Scientist: The target is a DUF2218 domain-containing protein from Alphaproteobacteria.

Target sequence: MLKFSADVQTTSASKYLQQLCKHFAHKVTVDYTPEEARVQFPPGRCLMLADTETLRFHCQADNEKAMPVIKDIIERHLVKFAWREELTFQWVNEIPAEAEEILLSPAFMTAPESNDQKEGAGEQAH

Starting nanobody, numbered sequentially along the chain: QVQLVESGGGLVQAEGSLRLSCLVSGDVSRLDLMGWYRQAPGKQREFVARIFGDTMIAYADSVRGRFTISKDNSKKTLYLQMGSLQPEDTAVYYCRLVSPEEYWGQGTQVTVSS

Backbone model:
Amino acid sequence: MLKFSADVQTTSASKYLQQLCKHFAHKVTVDYTPEEARVQFPPGRCLMLADTETLRFHCQADNEKAMPVIKDIIERHLVKFAWREELTFQWVNEIPAEAEEILLSPAFMTAPESNDQKEGAGEQAH
Amino acid sequence: QVQLVESGGGLVQAEGSLRLSCLVSGDVSRLDLMGWYRQAPGKQREFVARIFGDTMIAYADSVRGRFTISKDNSKKTLYLQMGSLQPEDTAVYYCRLVSPEEYWGQGTQVTVSS
């Protein structure tokens, strides 16, 4: 299991997050809002967070062969969507401790994104 | 059991200020991802602000420059300082915690009169 992350500087973070997720939802399981996304790739996972000036990626790959595949999928599509600006990717082989607990949770893809999450609080029993 | 309890809501005149608090109680060791959401009558719940870790903050465009999110880890409390309030800010405000499971508070009513 490999862990890797990148912080991409952009003031369009939410726009790109949503464009990426709309594209990925055709192929894989995605739960997203304009500010937060959870993507279940076949060989790994990604938690995306959109801040005012940064799009943050926190990823796990199942093996060494999967890591470059996940990086490429993210980079190719993000570069395509961000055609008006030059984005810089600096992947590091670590993730913040805050992201690790969420990314590796058994409940990663079972966190609901419904508008009525308050009424569904009792359904969060795991 | 983990519980989130919001407080600090109320009735305020336009251009006024309020400070919301969200107290996290129960067996939670980390406050990794916290945020505020709101729901006005007849509308979908919408994002207001998020803090990830201690420093990674996001705001909805409609509140940027007027609202400030902050957190006190020692008190297990999330705050929302709301300034320059307008009638369109009228809503029930909900606290959210992910650590790693998702938790929601009961909400606190904010009403801004013109």
């Amino acid at each position: 299991m490999l862990k890797f992350s990148a912080d991409v500087q952009t003031t369009s973070a939410s726009k790109y997050l949503q464009q990426l997720c709309k594209h990925f939802a055709h192929k894989v399981t995605v739960d997203y809002t304009p500010e937060e996304a959870r993507v279940q790739f076949p060989p790994g996972r990604c938690l995306m967070l959109a801040d005012t000036e940064t799009l943050r990626f926190h990823c796990q790959a199942d093996n060494e062969k999967a890591m470059p595949v996940i990086k490429d999928i993210i980079e190719r599509h993000l570069v395509k969507f961000a055609w008006r600006e030059e984005l810089t990717f600096q992947w590091v082989n670590e993730i913040p401790a805050e992201a690790e607990e969420i990314l590796l949770s058994p409940a990663f893809m079972t966190a609901p994104e419904s508008n009525d999450q308050k009424e569904g609080a009792g359904e969060q029993a795991h | 059991q983990v519980q989130l309890v919001e407080s600090g809501g109320g009735l305020v005149q336009a251009e006024g200020s309020l400070r919301l608090s969200c107290l996290v109680s129960g067996d939670v060791s980390r406050l990794d991802l916290m945020g505020w959401y709101r729901q006005a009558p007849g509308k979908q719940r919408e994002f207001v602000a998020r803090i990830f870790g201690d420093t990674m903050i996001a705001y909805a465009d409609s509140v940027r420059g007027r609202f400030t999110i902050s957190k006190d880890n020692s008190k297990k409390t999330l705050y929302l300082q709301m300034g320059s309030l307008q009638p369109e800010d009228t809503a029930v405000y909900y606290c959210r915690l992910v650590s790693p499971e998702e938790y929601w508070g009961q909400g606190t009513q904010v009403t801004v009169s013109s």

Colleague: All structures here are computed, and every effect comes from comparing predicted interfaces rather than from measurement.

Scientist: What happens with E to Y at position 102? That CDR3 glutamate has no steady contact with the target.

Colleague: The substitution is predicted to be strongly deleterious. The variant has no reliable binding pose, and the contacts don't explain why. We keep the starting design.

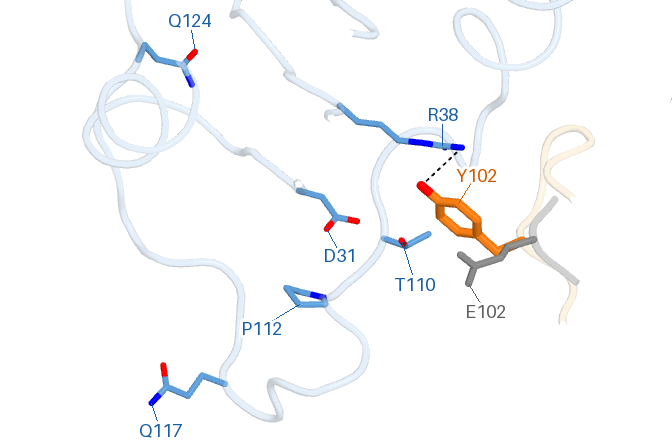
E to Y at position 102, with the old side chain gray, the new one orange, and target residues including R38, Q117 and Q124 blue. Only one of the repeated predictions is pictured each time, with dashes for its possible hydrogen bonds; a bond that most other predictions lack is treated as absent in the text.

Scientist: And Y to N at position 103, another CDR3 residue without a lasting contact?

Colleague: That is predicted to be deleterious, so the starting design stands. N103 makes no steady contact either, but the pose shifts and the binder's R30 leaves target E101. The tyrosine may help indirectly by supporting the loop.

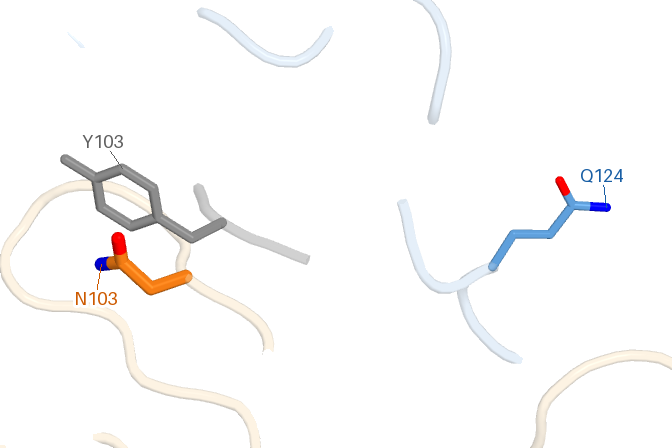
Y to N at position 103, shown with target Q124.

Scientist: In CDR2, F52 rests against target L49, H58, E98 and A99. What about F to W at position 52?

Colleague: The prediction is strongly deleterious, and we keep phenylalanine. No dependable pose emerges. The space among those target residues may fit a phenyl ring but not the larger indole.

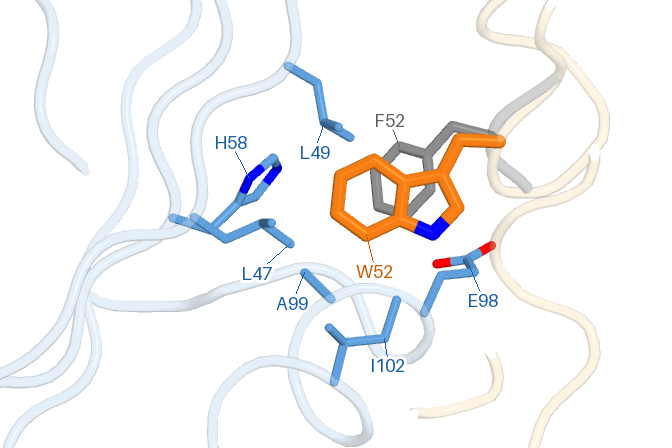
F to W at position 52, laid onto the earlier pose, with target L49, H58, E98 and A99.

Scientist: How about L to M at position 33? This CDR1 leucine lies against target I102.

Colleague: It is predicted to be strongly beneficial, making this variant the best design so far. M33 touches target L49 as well as I102, and the pose shifts, bringing the binder's D32 against target E101. Methionine's longer, unbranched chain probably spans that hydrophobic patch more easily.

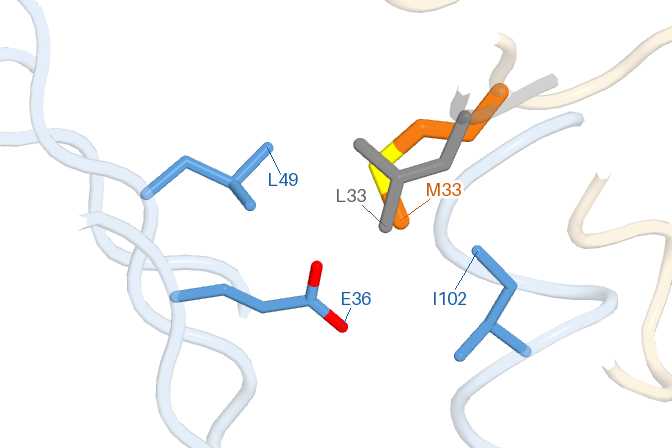
L to M at position 33, with target E36, L49 and I102.

Scientist: Suppose we combine D to N at position 32 with P to R at position 100. In CDR1, D32 touches target E98 and E101, close to the latter's negative charge. In CDR3, P100 leans on target S105.

Colleague: Together they are predicted to be beneficial, and both carry forward. N32 hydrogen-bonds to target E101 and the backbone of E98, and touches I102. R100 lies against target E101 and makes a backbone hydrogen bond to S105, while the binder's R30 loses its E101 contact as the pose shifts. Removing an acid beside a glutamate plausibly eases repulsion, and unlike proline, arginine has a backbone NH to donate. This variant can't divide the credit.

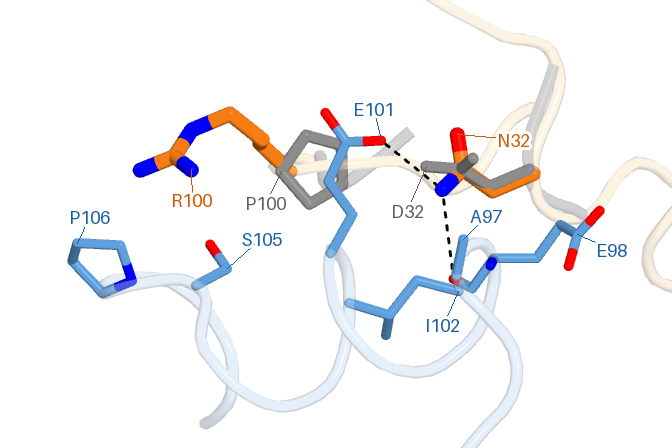
D to N at position 32 and P to R at position 100, with target E98, E101, I102 and S105.

Scientist: From there, what about N to K at position 32 and R to H at position 100, replacing the residues that make those contacts?

Colleague: This pair is predicted to be strongly deleterious, so N32 and R100 stay. The variant finds no convincing pose. Lysine might seem to suit an acidic surface, but it may not reproduce asparagine's short-range hydrogen bonds. The histidine could also be responsible.

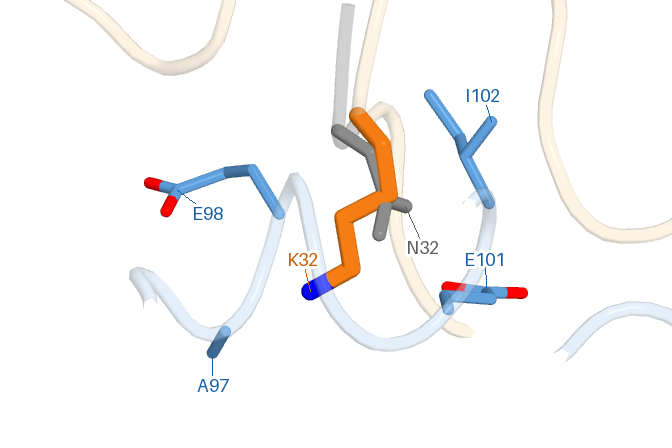
N to K at position 32, with target A97, E98, E101 and I102.

Scientist: The binder's R50, in CDR2, forms a salt bridge with target D51, hydrogen-bonds to the backbones of E35 and A50, and touches L49. How does R to Y at position 50 fare?

Colleague: It comes out as strongly deleterious in the prediction and is dropped. Tyrosine keeps the bond to target A50 and rests on E35, but loses the salt bridge and the E35 backbone bond. Binder M33 also lets go of target I102, and binder F52 of target H58. Arginine's charge and multiple hydrogen-bond donors probably anchor this region.

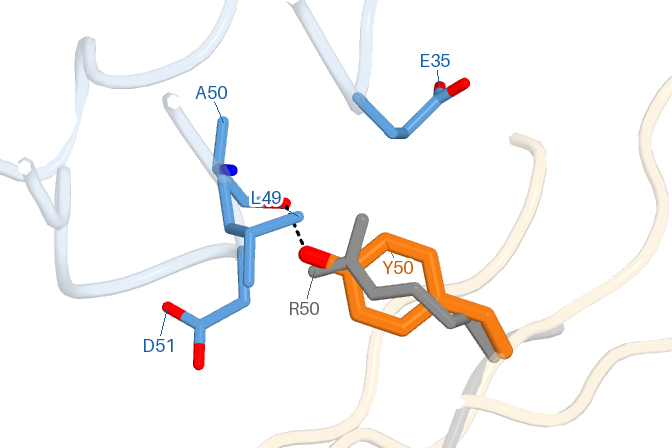
R to Y at position 50, with target E35, L49, A50 and D51.

Scientist: And R to H at position 30? In the best design so far, that CDR1 arginine only grazes target A97, E98 and E101.

Colleague: The effect is predicted to be neutral, and R30 remains. The pose shifts and histidine makes no steady contact, suggesting there is little to lose here in this design.

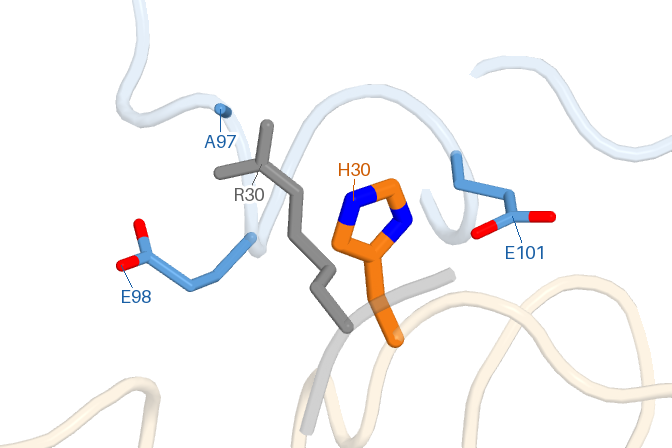
R to H at position 30, with target A97, E98 and E101.

Scientist: What does M to S at position 56 do? The CDR2 methionine sits against the target's R56.

Colleague: Serine is predicted to be beneficial, giving a new best design so far. It still touches target R56 and now hydrogen-bonds to both that arginine and D51. The pose shifts, and binder M33 also reaches target E36. A small hydroxyl likely suits this charged spot better than a hydrophobic chain.

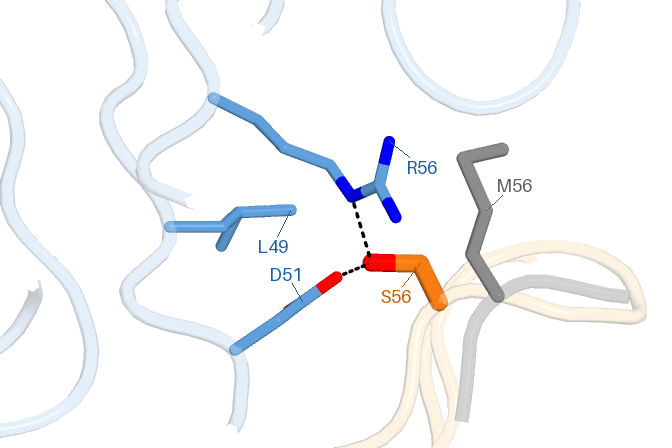
M to S at position 56, with target L49, D51 and R56.

Scientist: Take R to I at position 100. The arginine touches target E101 and has its backbone bond to S105.

Colleague: That substitution is predicted to be deleterious and isn't kept. The backbone bond survives, but the E101 contact goes, and binder R30 comes away from target E98. A branched, hydrophobic side chain may sit poorly in these polar surroundings.

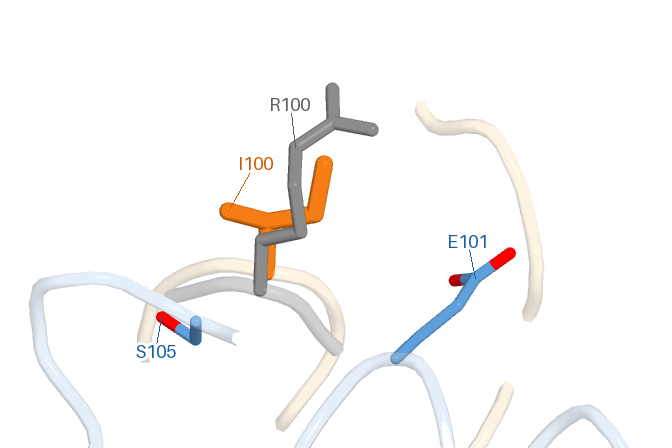
R to I at position 100, with target E101 and S105.

Scientist: What about R to K at position 96 with R to A at position 100? In CDR3, R96 forms a salt bridge with target E36, near the positive R38, while R100 contacts target E101 and S105.

Colleague: The combination is predicted to be strongly deleterious, so both arginines stay. The pose shifts, and K96 pairs with target E123 instead of E36. A100 keeps only the backbone bond, and binder R30 loses a salt bridge it has to target E101 in the best design so far. Positive charge alone may not suffice at 96, though neither substitution is isolated.

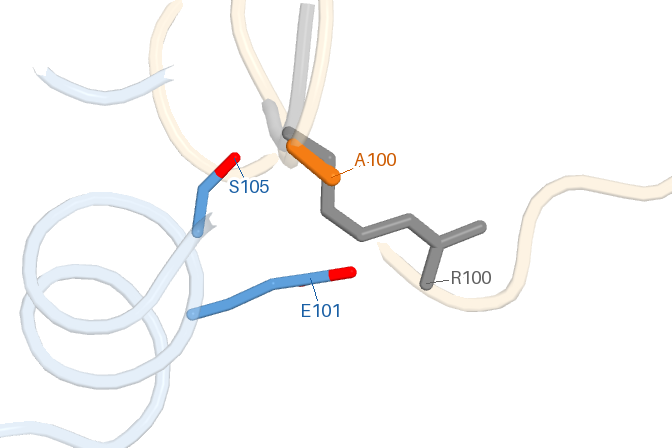
R to A at position 100, with target E101 and S105.

Scientist: Consider N to F at position 32 with R to Q at position 50. N32 contacts target E98, E101 and I102, and R50 engages target E35, L49, A50 and D51.

Colleague: A strongly deleterious effect is predicted, and neither is adopted. F32 touches target E98, A99 and I102 without hydrogen bonds, while Q50 merely brushes E35 and E36. Binder S29 and R30 lose their bonds to target E101, and binder S56 no longer rests against target R56. Stripping polar bonds from both sites probably outweighs the added packing.

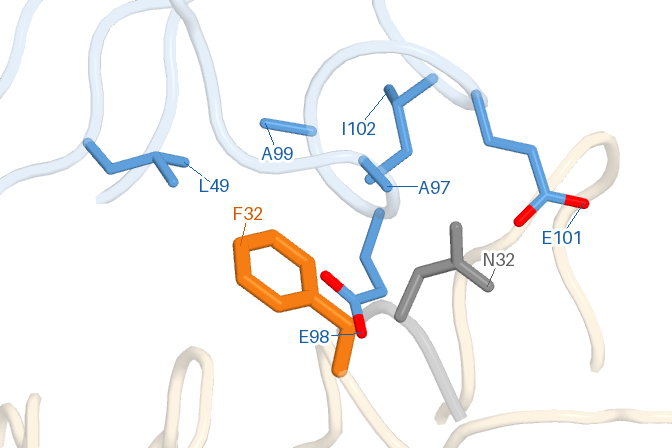
N to F at position 32, with target E98, A99, E101 and I102.

Scientist: And R to S at position 100, again replacing the residue that meets target E101 and S105?

Colleague: This one is predicted to be neutral, so R100 stays. Serine keeps just the backbone bond to S105. The arginine's E101 contact therefore looks dispensable, which suggests that isoleucine's cost comes from its shape or hydrophobicity.

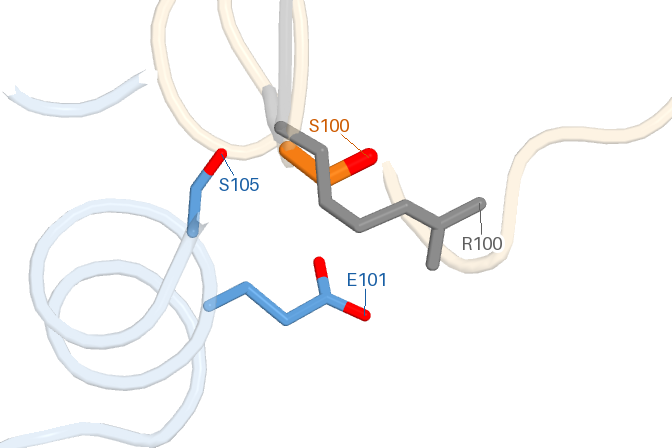
R to S at position 100, with target E101 and S105.

Scientist: In CDR1, S29 hydrogen-bonds to target E101. What about S to R at position 29?

Colleague: It is predicted to be strongly deleterious, and serine is retained. The nanobody takes a different pose, with R29 against target W83 and near the like-charged R84. The long side chain may not fit where serine does, despite the glutamate nearby.

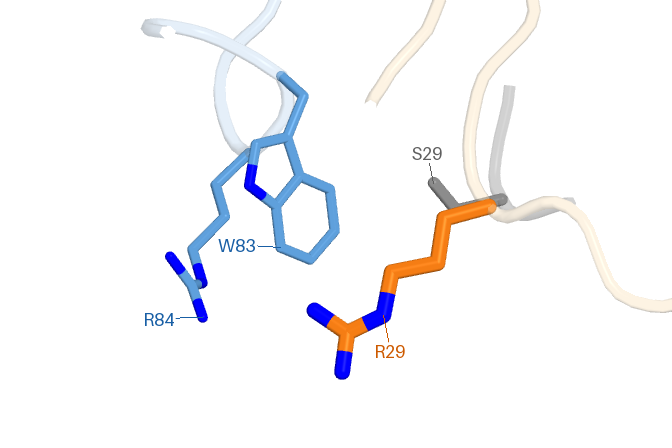
S to R at position 29, with the old binder laid onto the new pose beside target W83 and R84.

Scientist: How about R to H at position 50 plus R to Y at position 96? Those arginines form the salt bridges to target D51 and E36, respectively.

Colleague: Strongly deleterious is the prediction, with no trustworthy pose, so both arginines remain. Neither replacement offers a dependable positive charge for those acids, a plausible cause, although their separate effects are unknown.

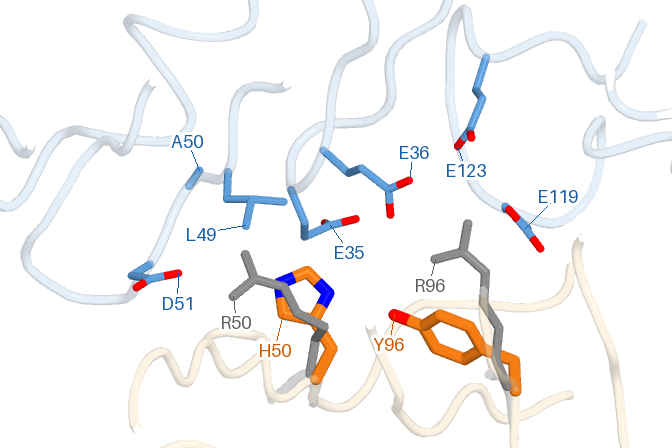
R to H at position 50 and R to Y at position 96, laid onto the earlier pose, with target E35, E36 and D51.

Scientist: What if R to Y at position 50 comes with E to R at position 102? Binder R50 holds target D51 and its neighbors, while binder E102 has no steady partner.

Colleague: The pair is predicted to be strongly deleterious and is set aside. No pose is reliable. Tyrosine at 50 is costly by itself in the earlier variant, so we learn little about arginine at 102.

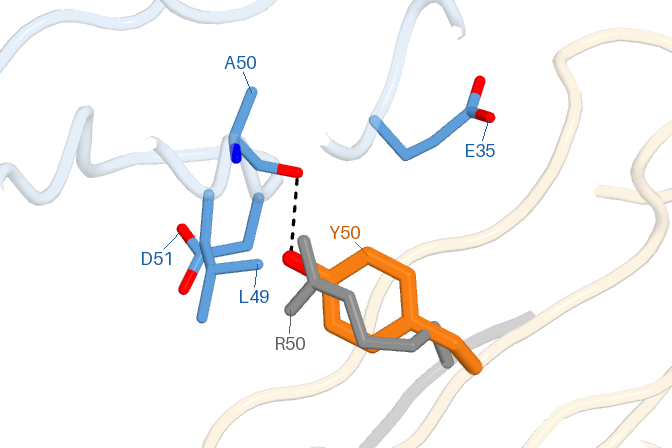
R to Y at position 50, with target E35, L49, A50 and D51.

Scientist: And S to V at position 99, a CDR3 serine that only skims target I102?

Colleague: Valine is predicted to be neutral, and S99 stays. It lightly touches target E101 and I102, while binder N32 loses its bond to the E98 backbone. The position seems too peripheral for extra hydrophobicity to pay.

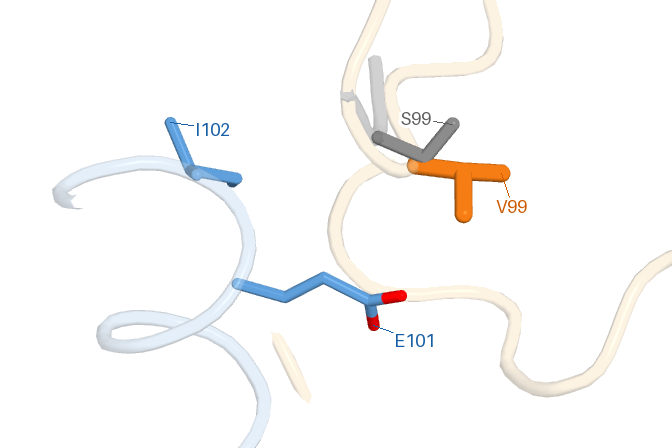
S to V at position 99, with target E101 and I102.

Scientist: Which design is best overall?

Colleague: The one with D to N at position 32, L to M at position 33, M to S at position 56 and P to R at position 100. Its interface is confidently modelled and predicted to be far better than the starting one.

Final sequence: QVQLVESGGGLVQAEGSLRLSCLVSGDVSRLNMMGWYRQAPGKQREFVARIFGDTSIAYADSVRGRFTISKDNSKKTLYLQMGSLQPEDTAVYYCRLVSREEYWGQGTQVTVSS

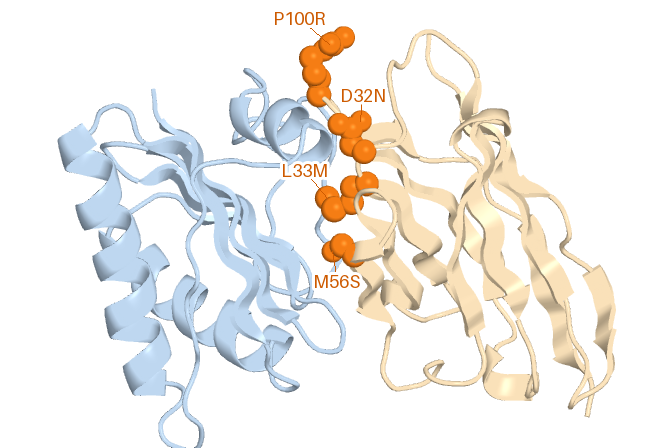
The whole final complex, with the target pale blue, the binder pale orange, and side chains that differ from the start as orange spheres.

Scientist: So what does this target want from a binder?

Colleague: The predictions favor a well-fitted hydrophobic center surrounded by polar bonds. Binder M33, F52 and V98 cover the patch around target L49 and I102, with flexible methionine preferred at 33 and phenylalanine over tryptophan at 52. Arginine at 50 pairs with target D51 and nearby backbone, and arginine at 96 with target E36, though the evidence at 96 comes only from paired substitutions.

Small polar residues suit the edges: binder S29 and N32 against the helix bearing target E98 and E101, and binder S56 beside target D51 and R56. Position 100 supplies a backbone bond to target S105 and accepts arginine or serine better than isoleucine.

The predictions argue against replacing the binder's R50, enlarging 29 or 52, and, less certainly, putting an acid or a large side chain at 32. They also favor keeping binder E102 and Y103, since even residues without steady contacts can be costly to change.